The starting design is a nanobody modelled against a Toprim domain-containing protein from Cuniculiplasma. All structures and binding outcomes here come from computation, and none has been measured. Residues are numbered sequentially along each chain, without an antibody numbering scheme.

Target sequence: MEPIIVEGDHDVKALREVGITGEIIKINQGISIENFCSRISSQYSKVILLTDFDRKGNELQSKISEILQSYGCKINSRFWYFIDHSFKIKSVEDLPWLLQENQ

Starting nanobody: QVQLVESGGGLVQPGGSLRLSCAASRSISNSVYMGWYRQAPGKERESVASHIFKISPTYADSVKGRFTISRDNAKNTVYLQMNSLKPEDTAVYYCTTLDIYEDTFSWGQGTQVTVSS

This is the structural model for those sequences.
């Protein structure tokens, strides 16, 4: 299973509390975002990216996605975009349609 | 994909209560989104309640204060507690979940709720 990239310890605890047991990687604030993404792309070909849903989290989501893609790393942001759009859409009916593959 | 089966619907008088259950065919421990939708005859399907990990549950304005979404991971079940029911709550109710590793939602077949005197 691909690793889930989060911002901090509270996110790790929240994911564990809902029962997620897969690998979770915290963004390393002790190095540049570029260096962090370089390390991730050297170890993984695909990740789930799940930053916070505030302004800082949105910027981080975009920046990490851009850098990881430049290294050829695939990013699953499906859940993140779903949550982010849930605050901004006027009809919840459209969310499941936007996220579902043609069946 | 996980199969979801709703139950707990039925006929109830106005002001009554019902508790809907949504049983999953496998573990919902990776389900980071849970939702209840409803569809009345001749109307579009509408969201009733949503719970996203790290975010407080949200509810349609028409059900706020009356409906509560919850989950029990040990039972692989999602619930909708419906209190102070009104005739306009009459609909088929569907549950849905999204597993964090999947890119598609799972949907149940629905359970009928009828509120009439």
């Amino acid at each position: 299973m691909e690793p889930i990239i989060v911002e901090g310890d509270h996110d790790v605890k929240a994911l564990r509390e809902v029962g997620i047991t897969g690998e979770i990687i915290k963004i390393n604030q002790g190095i540049s975002i570029e260096n962090f993404c370089s390390r991730i792309s050297s170890q993984y070909s695909k990740v789930i990216l799940l930053t916070d849903f505030d302004r800082k989290g949105n910027e981080l989501q975009s920046k990490i996605s851009e850098i990881l893609q430049s290294y050829g790393c695939k990013i699953n942001s499906r859940f993140w975009y779903f949550i982010d759009h849930s605050f901004k859409i006027k009809s919840v009916e459209d969310l499941p349609w936007l996220l579902q593959e043609n069946q | 994909q996980v199969q979801l089966v709703e139950s707990g619907g039925g006929l109830v008088q106005p002001g009554g209560s019902l508790r809907l259950s949504c049983a999953a065919s496998r573990s919902i421990s990776n389900s980071v989104y849970m939702g209840w939708y409803r569809q009345a005859p001749g109307k579009e399907r509408e969201s009733v309640a949503s719970h996203i990990f790290k975010i407080s549950p949200t509810y349609a304005d028409s059900v706020k204060g009356r409906f509560t979404i919850s989950r029990d991971n040990a039972k692989n079940t999602v619930y909708l507690q419906m209190n102070s029911l009104k005739p306009e709550d009459t609909a088929v109710y569907y549950c849905t979940t999204l597993d964090i590793y999947e890119d598609t939602f799972s949907w149940g077949q629905g359970t009928q709720v009828t509120v009439s005197s």

The binder lays all three CDR loops on a largely hydrophobic surface. In CDR1, Ser29, Asn30, Val32 and Tyr33 cover the target's Gly19, Ile20, Phe79 and Phe82. In CDR2, Ile52, Phe53 and Ile55 lie mostly against helical residues, while Lys54 forms salt bridges with the target's Asp11 and Asp52. CDR3 stretches from the target's strand residues Ile4 and Ile48 across Arg78 and Phe79 to Leu99. Each candidate carries one or more swaps in the binder and is compared with the parent sequence, the best design up to that point.

If the V32N, Y33F and F53Y variant were made, would it lose grip on the target?

Result: Yes, its predicted grip loosens, and the parent sequence stays. In the parent, Val32 rests on the target's Ile20 and Phe79, Tyr33 on Phe82, and Phe53 among Ala14, Leu15, Val18, Leu50 and Phe79. The candidate has no reliable pose. Putting an amide and a hydroxyl into such oily surroundings may be costly, but the swaps cannot be judged separately.

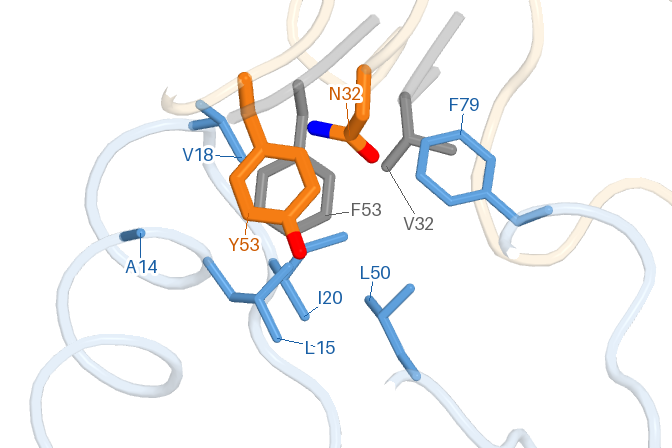
F53Y and V32N near the target's Leu15, Ile20, Leu50 and Phe79, with old side chains gray, new ones orange and target residues blue. These views use one predicted model apiece and draw its polar contacts as dashes; the text counts only contacts that most of the models share.

Could S29L, D103E and T104M give the binder a tighter hold?

Result: No, the predicted hold stays similar, so they are set aside. The longer Glu103 reaches a salt bridge with the target's Lys46, touches Asn76 and makes a backbone hydrogen bond to Arg78. However, Leu29 gives up serine's contact with the target's Gly19 and only grazes Val18, while Met104 finds no steady partner. Gains and losses may cancel.

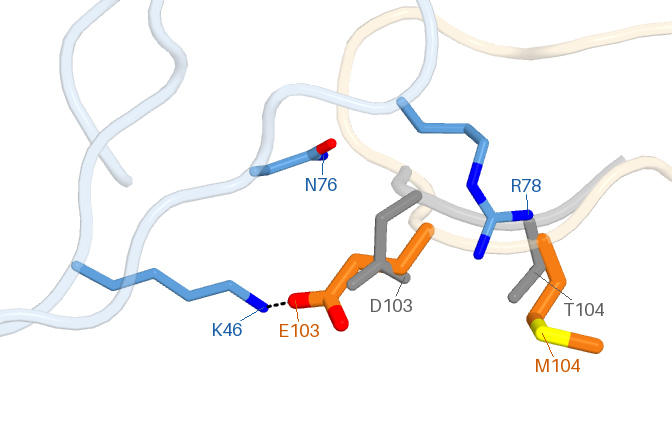
D103E and T104M with the target's Lys46, Asn76 and Arg78, the old binder laid onto the new pose.

Will V32I, K54N and T104R let the binder engage the target more strongly?

Result: No, far less strongly in the model, and they are dropped. Isoleucine adds bulk where Val32 meets the target's Ile20 and Phe79, asparagine removes the charge that paired with Asp11 and Asp52, and arginine adds charge at a position that hardly touched the target. Without a dependable pose, the cause stays open.

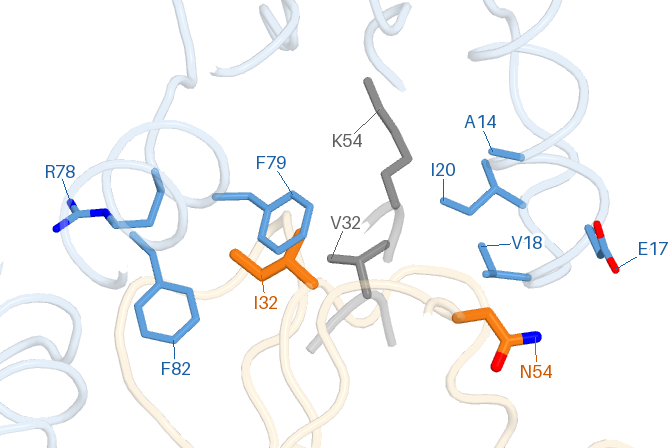
V32I and K54N laid onto the earlier pose, near the target's Ala14, Val18, Ile20 and Phe79.

How would Y101M, D103W and F105S change the interaction?

Result: They are predicted to weaken it greatly, so the parent sequence stands. The candidate loses the ring of Tyr101, which covered the target's Met1, Ile4 and Ile48, and that of Phe105, which lay on Phe82, Pro96, Leu99 and Gln100. It also puts a bulky tryptophan where aspartate met the target's Arg78. No trustworthy pose emerges to show which change matters most.

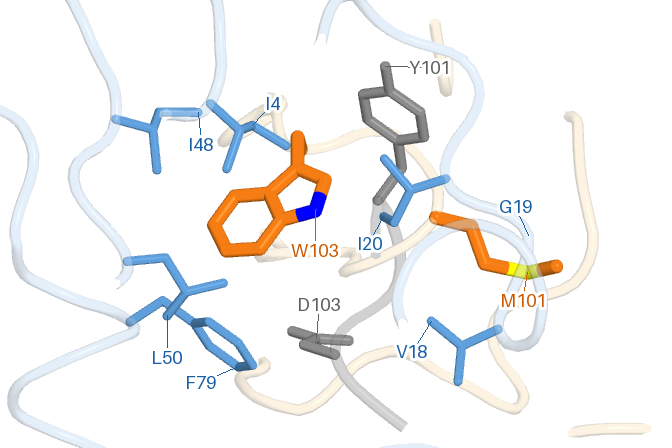
Y101M and D103W with the target's Ile4, Ile20, Ile48 and Phe79.

Is the F105V variant worse at binding than the parent sequence?

Result: No, it is computed to be about equivalent, and it is not adopted. Of the phenylalanine's partners on the target, the smaller valine keeps only Leu99, letting go of Phe82, Pro96 and Gln100. The ring's broad contact in this part of CDR3 apparently contributes little.

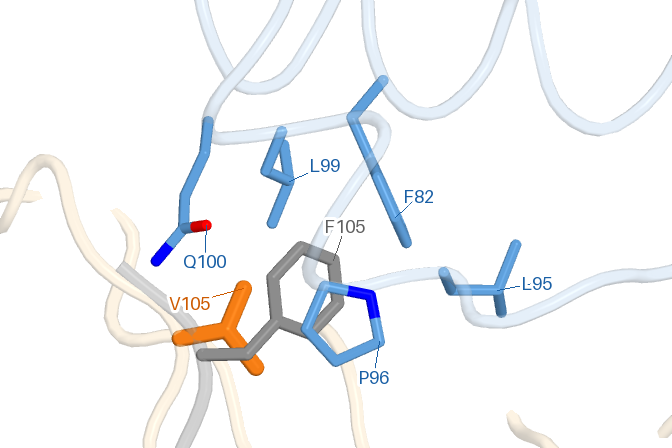
F105V beside the target's Phe82, Pro96, Leu99 and Gln100.

What is the call on K54R: keep, cut or indifferent?

Result: Indifferent; predicted binding is flat, and lysine stays. Arginine still touches the target's Ala14 but loses the salt bridges to Asp11 and Asp52. The pose shifts, bringing the binder's Leu98 and Phe105 against the target's Arg78 and moving Ser29 off Gly19. Either the salt bridges are worth little or the new fit makes up for them.

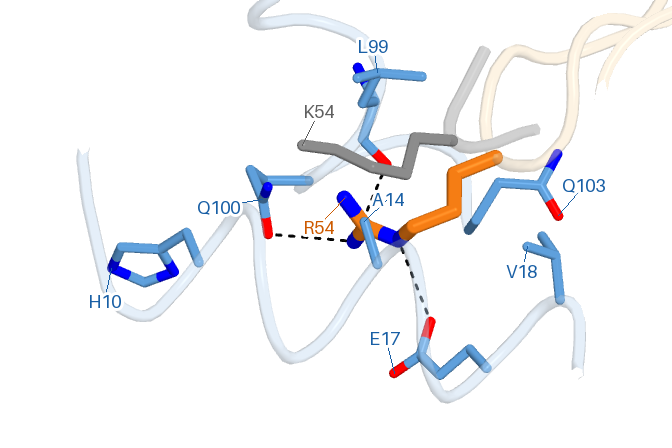
K54R near the target's His10, Ala14 and Glu17, the old binder laid onto the new pose.

Would the I55Y variant lose grip on the target?

Result: No, its modelled grip tightens, and it becomes the parent sequence. This CDR2 position lies against the target's Phe87 both before and after the swap. A flat aromatic ring may suit that phenylalanine better than a branched chain does, although the unchanged partner does not by itself explain the gain.

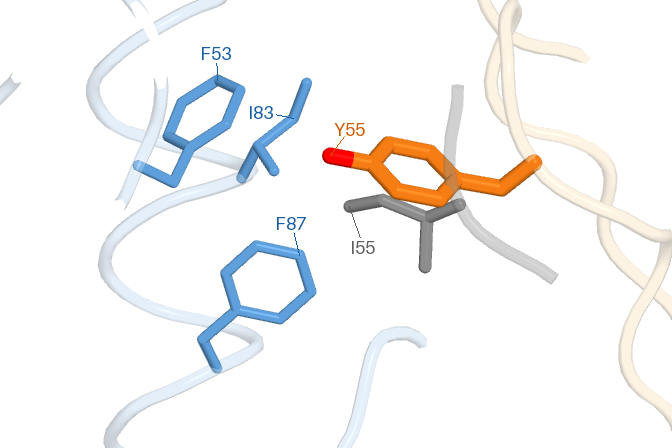
I55Y with the target's Phe53, Ile83 and Phe87.

Could Y101L give the binder a tighter hold?

Result: No, the predicted hold is far looser, and Tyr101 is retained. The tyrosine spans the target's Met1, Ile4 and Ile48, whereas the leucine candidate cannot be placed with confidence. Since this swap comes alone, it suggests that hydrophobicity is not enough here and that tyrosine's reach and shape matter.

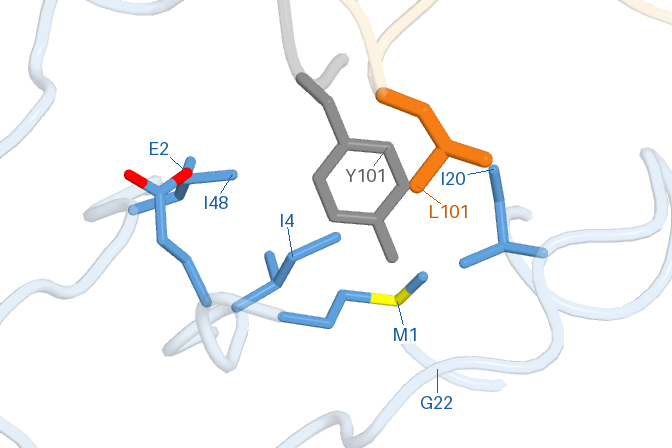
Y101L beside the target's Met1, Ile4 and Ile48.

Will I100Y let the binder engage more strongly?

Result: No, it is expected to engage much less strongly, and the swap is discarded. In the parent, Ile100 of CDR3 nestles among the target's Ile4, Ile48 and Phe79. With tyrosine there, the model finds no convincing pose. The site probably suits a compact aliphatic side chain and has trouble housing a long ring with a polar tip.

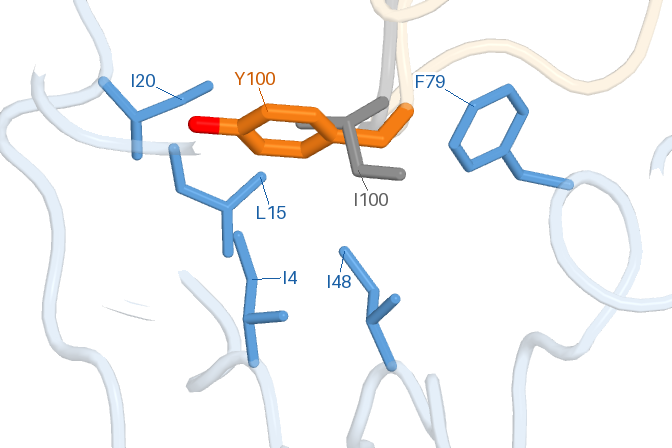
I100Y laid onto the earlier pose, among the target's Ile4, Ile48 and Phe79.

How would S29A, M34I and L98F change the interaction?

Result: They strengthen it greatly in the prediction, and all three enter the parent sequence. Ala29 keeps serine's contact with the target's Gly19, and position 34 has no steady contact in either form. Leu98 touched the target's Phe79 and Phe82, while Phe98 lies on Arg78 and Phe79. The binder's Tyr33 also gains Phe79, and its Asp103 gains Asn76. An aromatic ring is a plausible partner for both arginine and phenylalanine, but the credit belongs to the group.

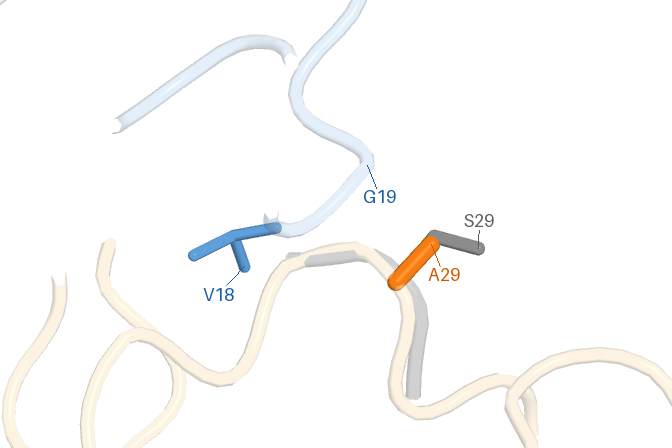
S29A beside the target's Val18 and Gly19.

Is the variant with T58K, F98W and F105L a worse binder than its parent?

Result: No, it is predicted to be better, and it takes over as the parent sequence. The larger Trp98 holds the target's Arg78 and Phe79 and extends to Phe82. Leu105 keeps Phe82 but releases Pro96 and Leu99, and position 58 stays clear of the target. Some outlying contacts go, including that of the binder's Tyr55 with the target's Phe53. Fuller coverage of the helix may outweigh these losses, though no swap is tested alone.

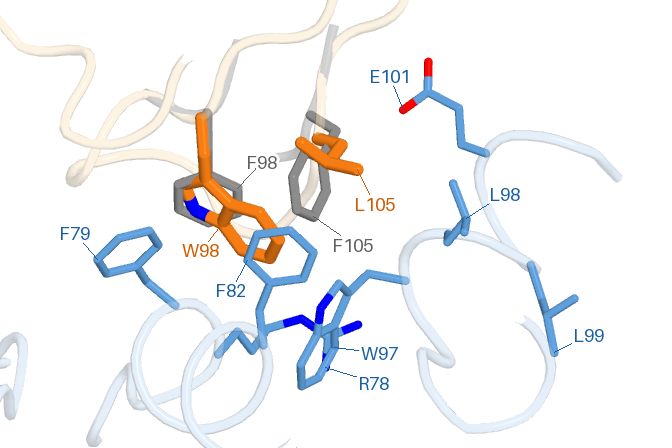
F98W and F105L with the target's Arg78, Phe79, Phe82 and Leu99.

Keep, cut or indifferent for Y33R, T104I and L105M?

Result: Cut; computed binding worsens sharply. Tyr33 lay on the target's Phe79 and Phe82, but Arg33 touches Leu99 instead. Ile104 moves onto the target's Arg78, Phe79 and Phe82, while Met105 loses steady contact. The pose shifts, parting the binder's Ala29 from Gly19, Ile52 from Ile83 and Phe53 from Ala14. Replacing a central ring with a charge may be what unseats the binder, though the other swaps could contribute.

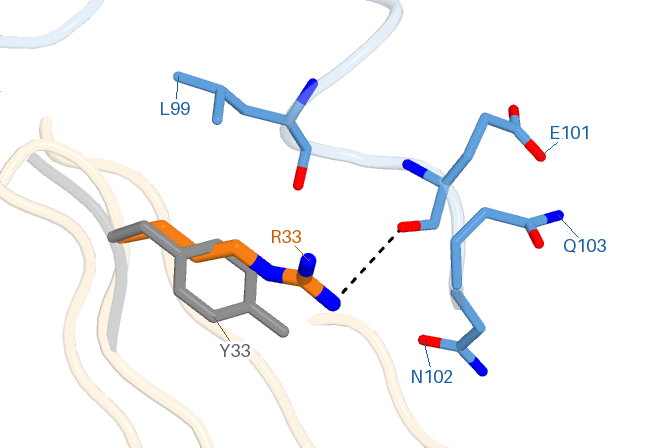
Y33R near the target's Leu99, Glu101 and Gln103, the old binder laid onto the new pose.

If the S31I, F53G and L105I variant were made, would it lose grip?

Result: Yes, its predicted grip loosens drastically, and it is rejected with no reliable pose. Ser31 only brushed the target's Val18, and isoleucine is a modest change from the leucine on Phe82. Glycine, however, removes the whole side chain that sat among the target's Ala14, Leu15, Leu50 and Phe79. That empty space is the likeliest cause, although it is not isolated.

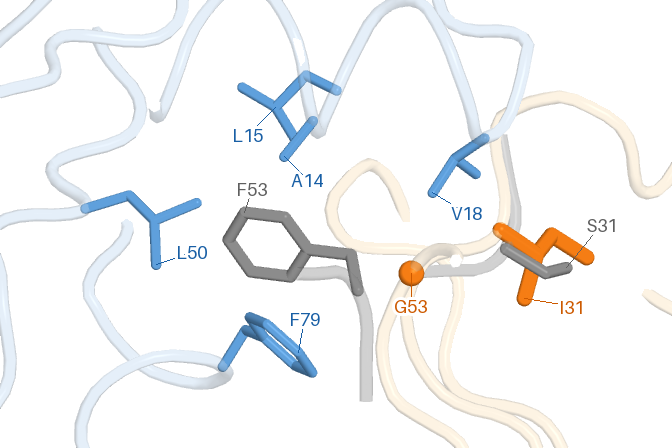
F53G and S31I laid onto the earlier pose, with the target's Ala14, Leu15, Val18, Leu50 and Phe79.

Could Y101F give the binder a tighter hold?

Result: No, the model gives a looser hold, so tyrosine stays. Phenylalanine keeps the target's Met1 and Ile48 but trades Ile4 for Glu2 as the pose shifts. The penalty is milder than with leucine, which suggests that the ring does much of the work. The hydroxyl seems to help too, although no hydrogen bond is seen that would explain it.

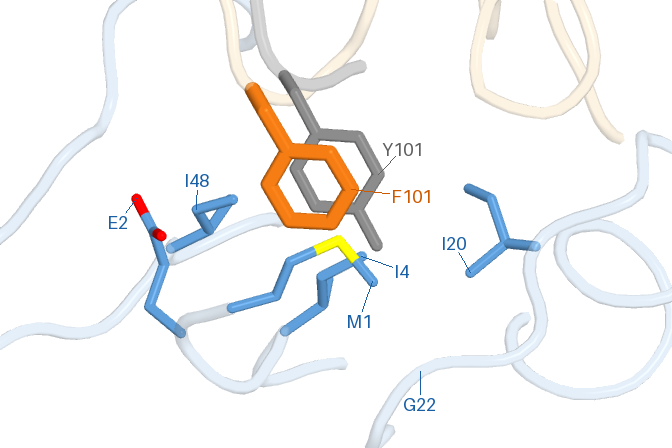
Y101F with the target's Met1, Glu2, Ile4 and Ile48.

Will W98L, D103E and L105Y let the binder engage more strongly?

Result: No, far less strongly by prediction, and none is carried forward. Leu98 keeps the target's Phe79 and Phe82 but loses Arg78. Glu103 adds a salt bridge to the target's Lys46, and Tyr105 extends from Phe82 to Pro96 and Leu99. The added contacts do not explain the decline. Losing the large ring at 98 is a reasonable suspect, since both candidates that enlarged it improved.

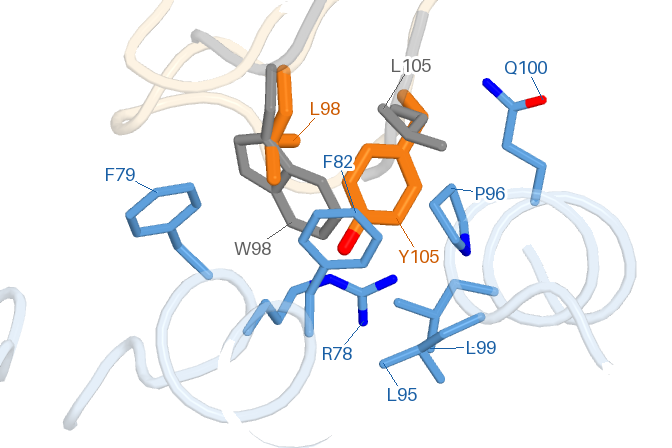
W98L and L105Y with the target's Arg78, Phe79, Phe82, Pro96 and Leu99.

How would S31W, V32I and Y101K change the interaction?

Result: They are expected to weaken it severely, and the parent sequence stands. Trp31, like serine, only skims the target's Val18, and Ile32 adds Leu15 and Ile20 to its contact with Phe79. Lys101 abandons the patch formed by the target's Met1, Ile4 and Ile48. As the pose shifts, the binder's Asp103 gains a salt bridge to Arg78, but its Phe53 leaves Phe79, Ile100 leaves Ile4, and Asn73 loses a hydrogen bond to the Val18 backbone. Given the single swaps at 101, losing tyrosine probably accounts for much of this.

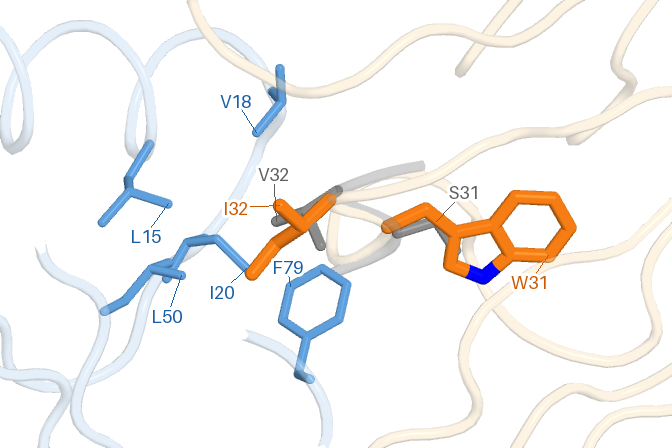
V32I and S31W with the target's Leu15, Val18, Ile20 and Phe79.

The best design overall carries S29A, M34I, I55Y, T58K, L98W (by way of phenylalanine) and F105L. It is predicted to bind far better than the starting nanobody, with a confidently modelled interface.

Final sequence: QVQLVESGGGLVQPGGSLRLSCAASRSIANSVYIGWYRQAPGKERESVASHIFKYSPKYADSVKGRFTISRDNAKNTVYLQMNSLKPEDTAVYYCTTWDIYEDTLSWGQGTQVTVSS

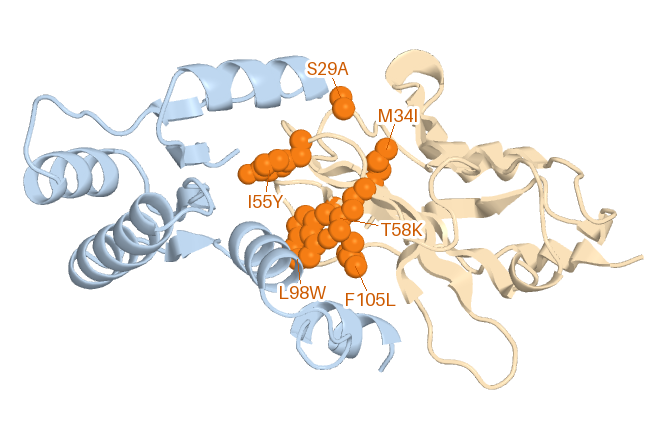
The final complex, with the target pale blue, the binder pale orange and side chains that differ from the start as orange spheres.

The predictions favor a binder that closely covers the hydrophobic surface around the target's Phe79. The clearest preferences, from single swaps, are for a compact isoleucine at binder position 100, against the target's Ile4, Ile48 and Phe79, and for tyrosine at 101, over Met1, Ile4 and Ile48. Tyrosine is also favored at 55, although its contact with the target's Phe87 is no longer steady in the final model. Grouped swaps point to a large aromatic at 98 across the target's Arg78, Phe79 and Phe82, a tyrosine at 33 on those two phenylalanines, and a phenylalanine at 53 among Ala14, Leu15, Leu50 and Phe79.

Position 105 tolerates a smaller hydrophobic side chain, and 54 accepts lysine or arginine. Candidates that add salt bridges from position 103 show no predicted gain. The models argue against forcing tyrosine into position 100, replacing Tyr101, stripping the rings from 33, 53 or 98, and bringing polar or charged groups into the hydrophobic center.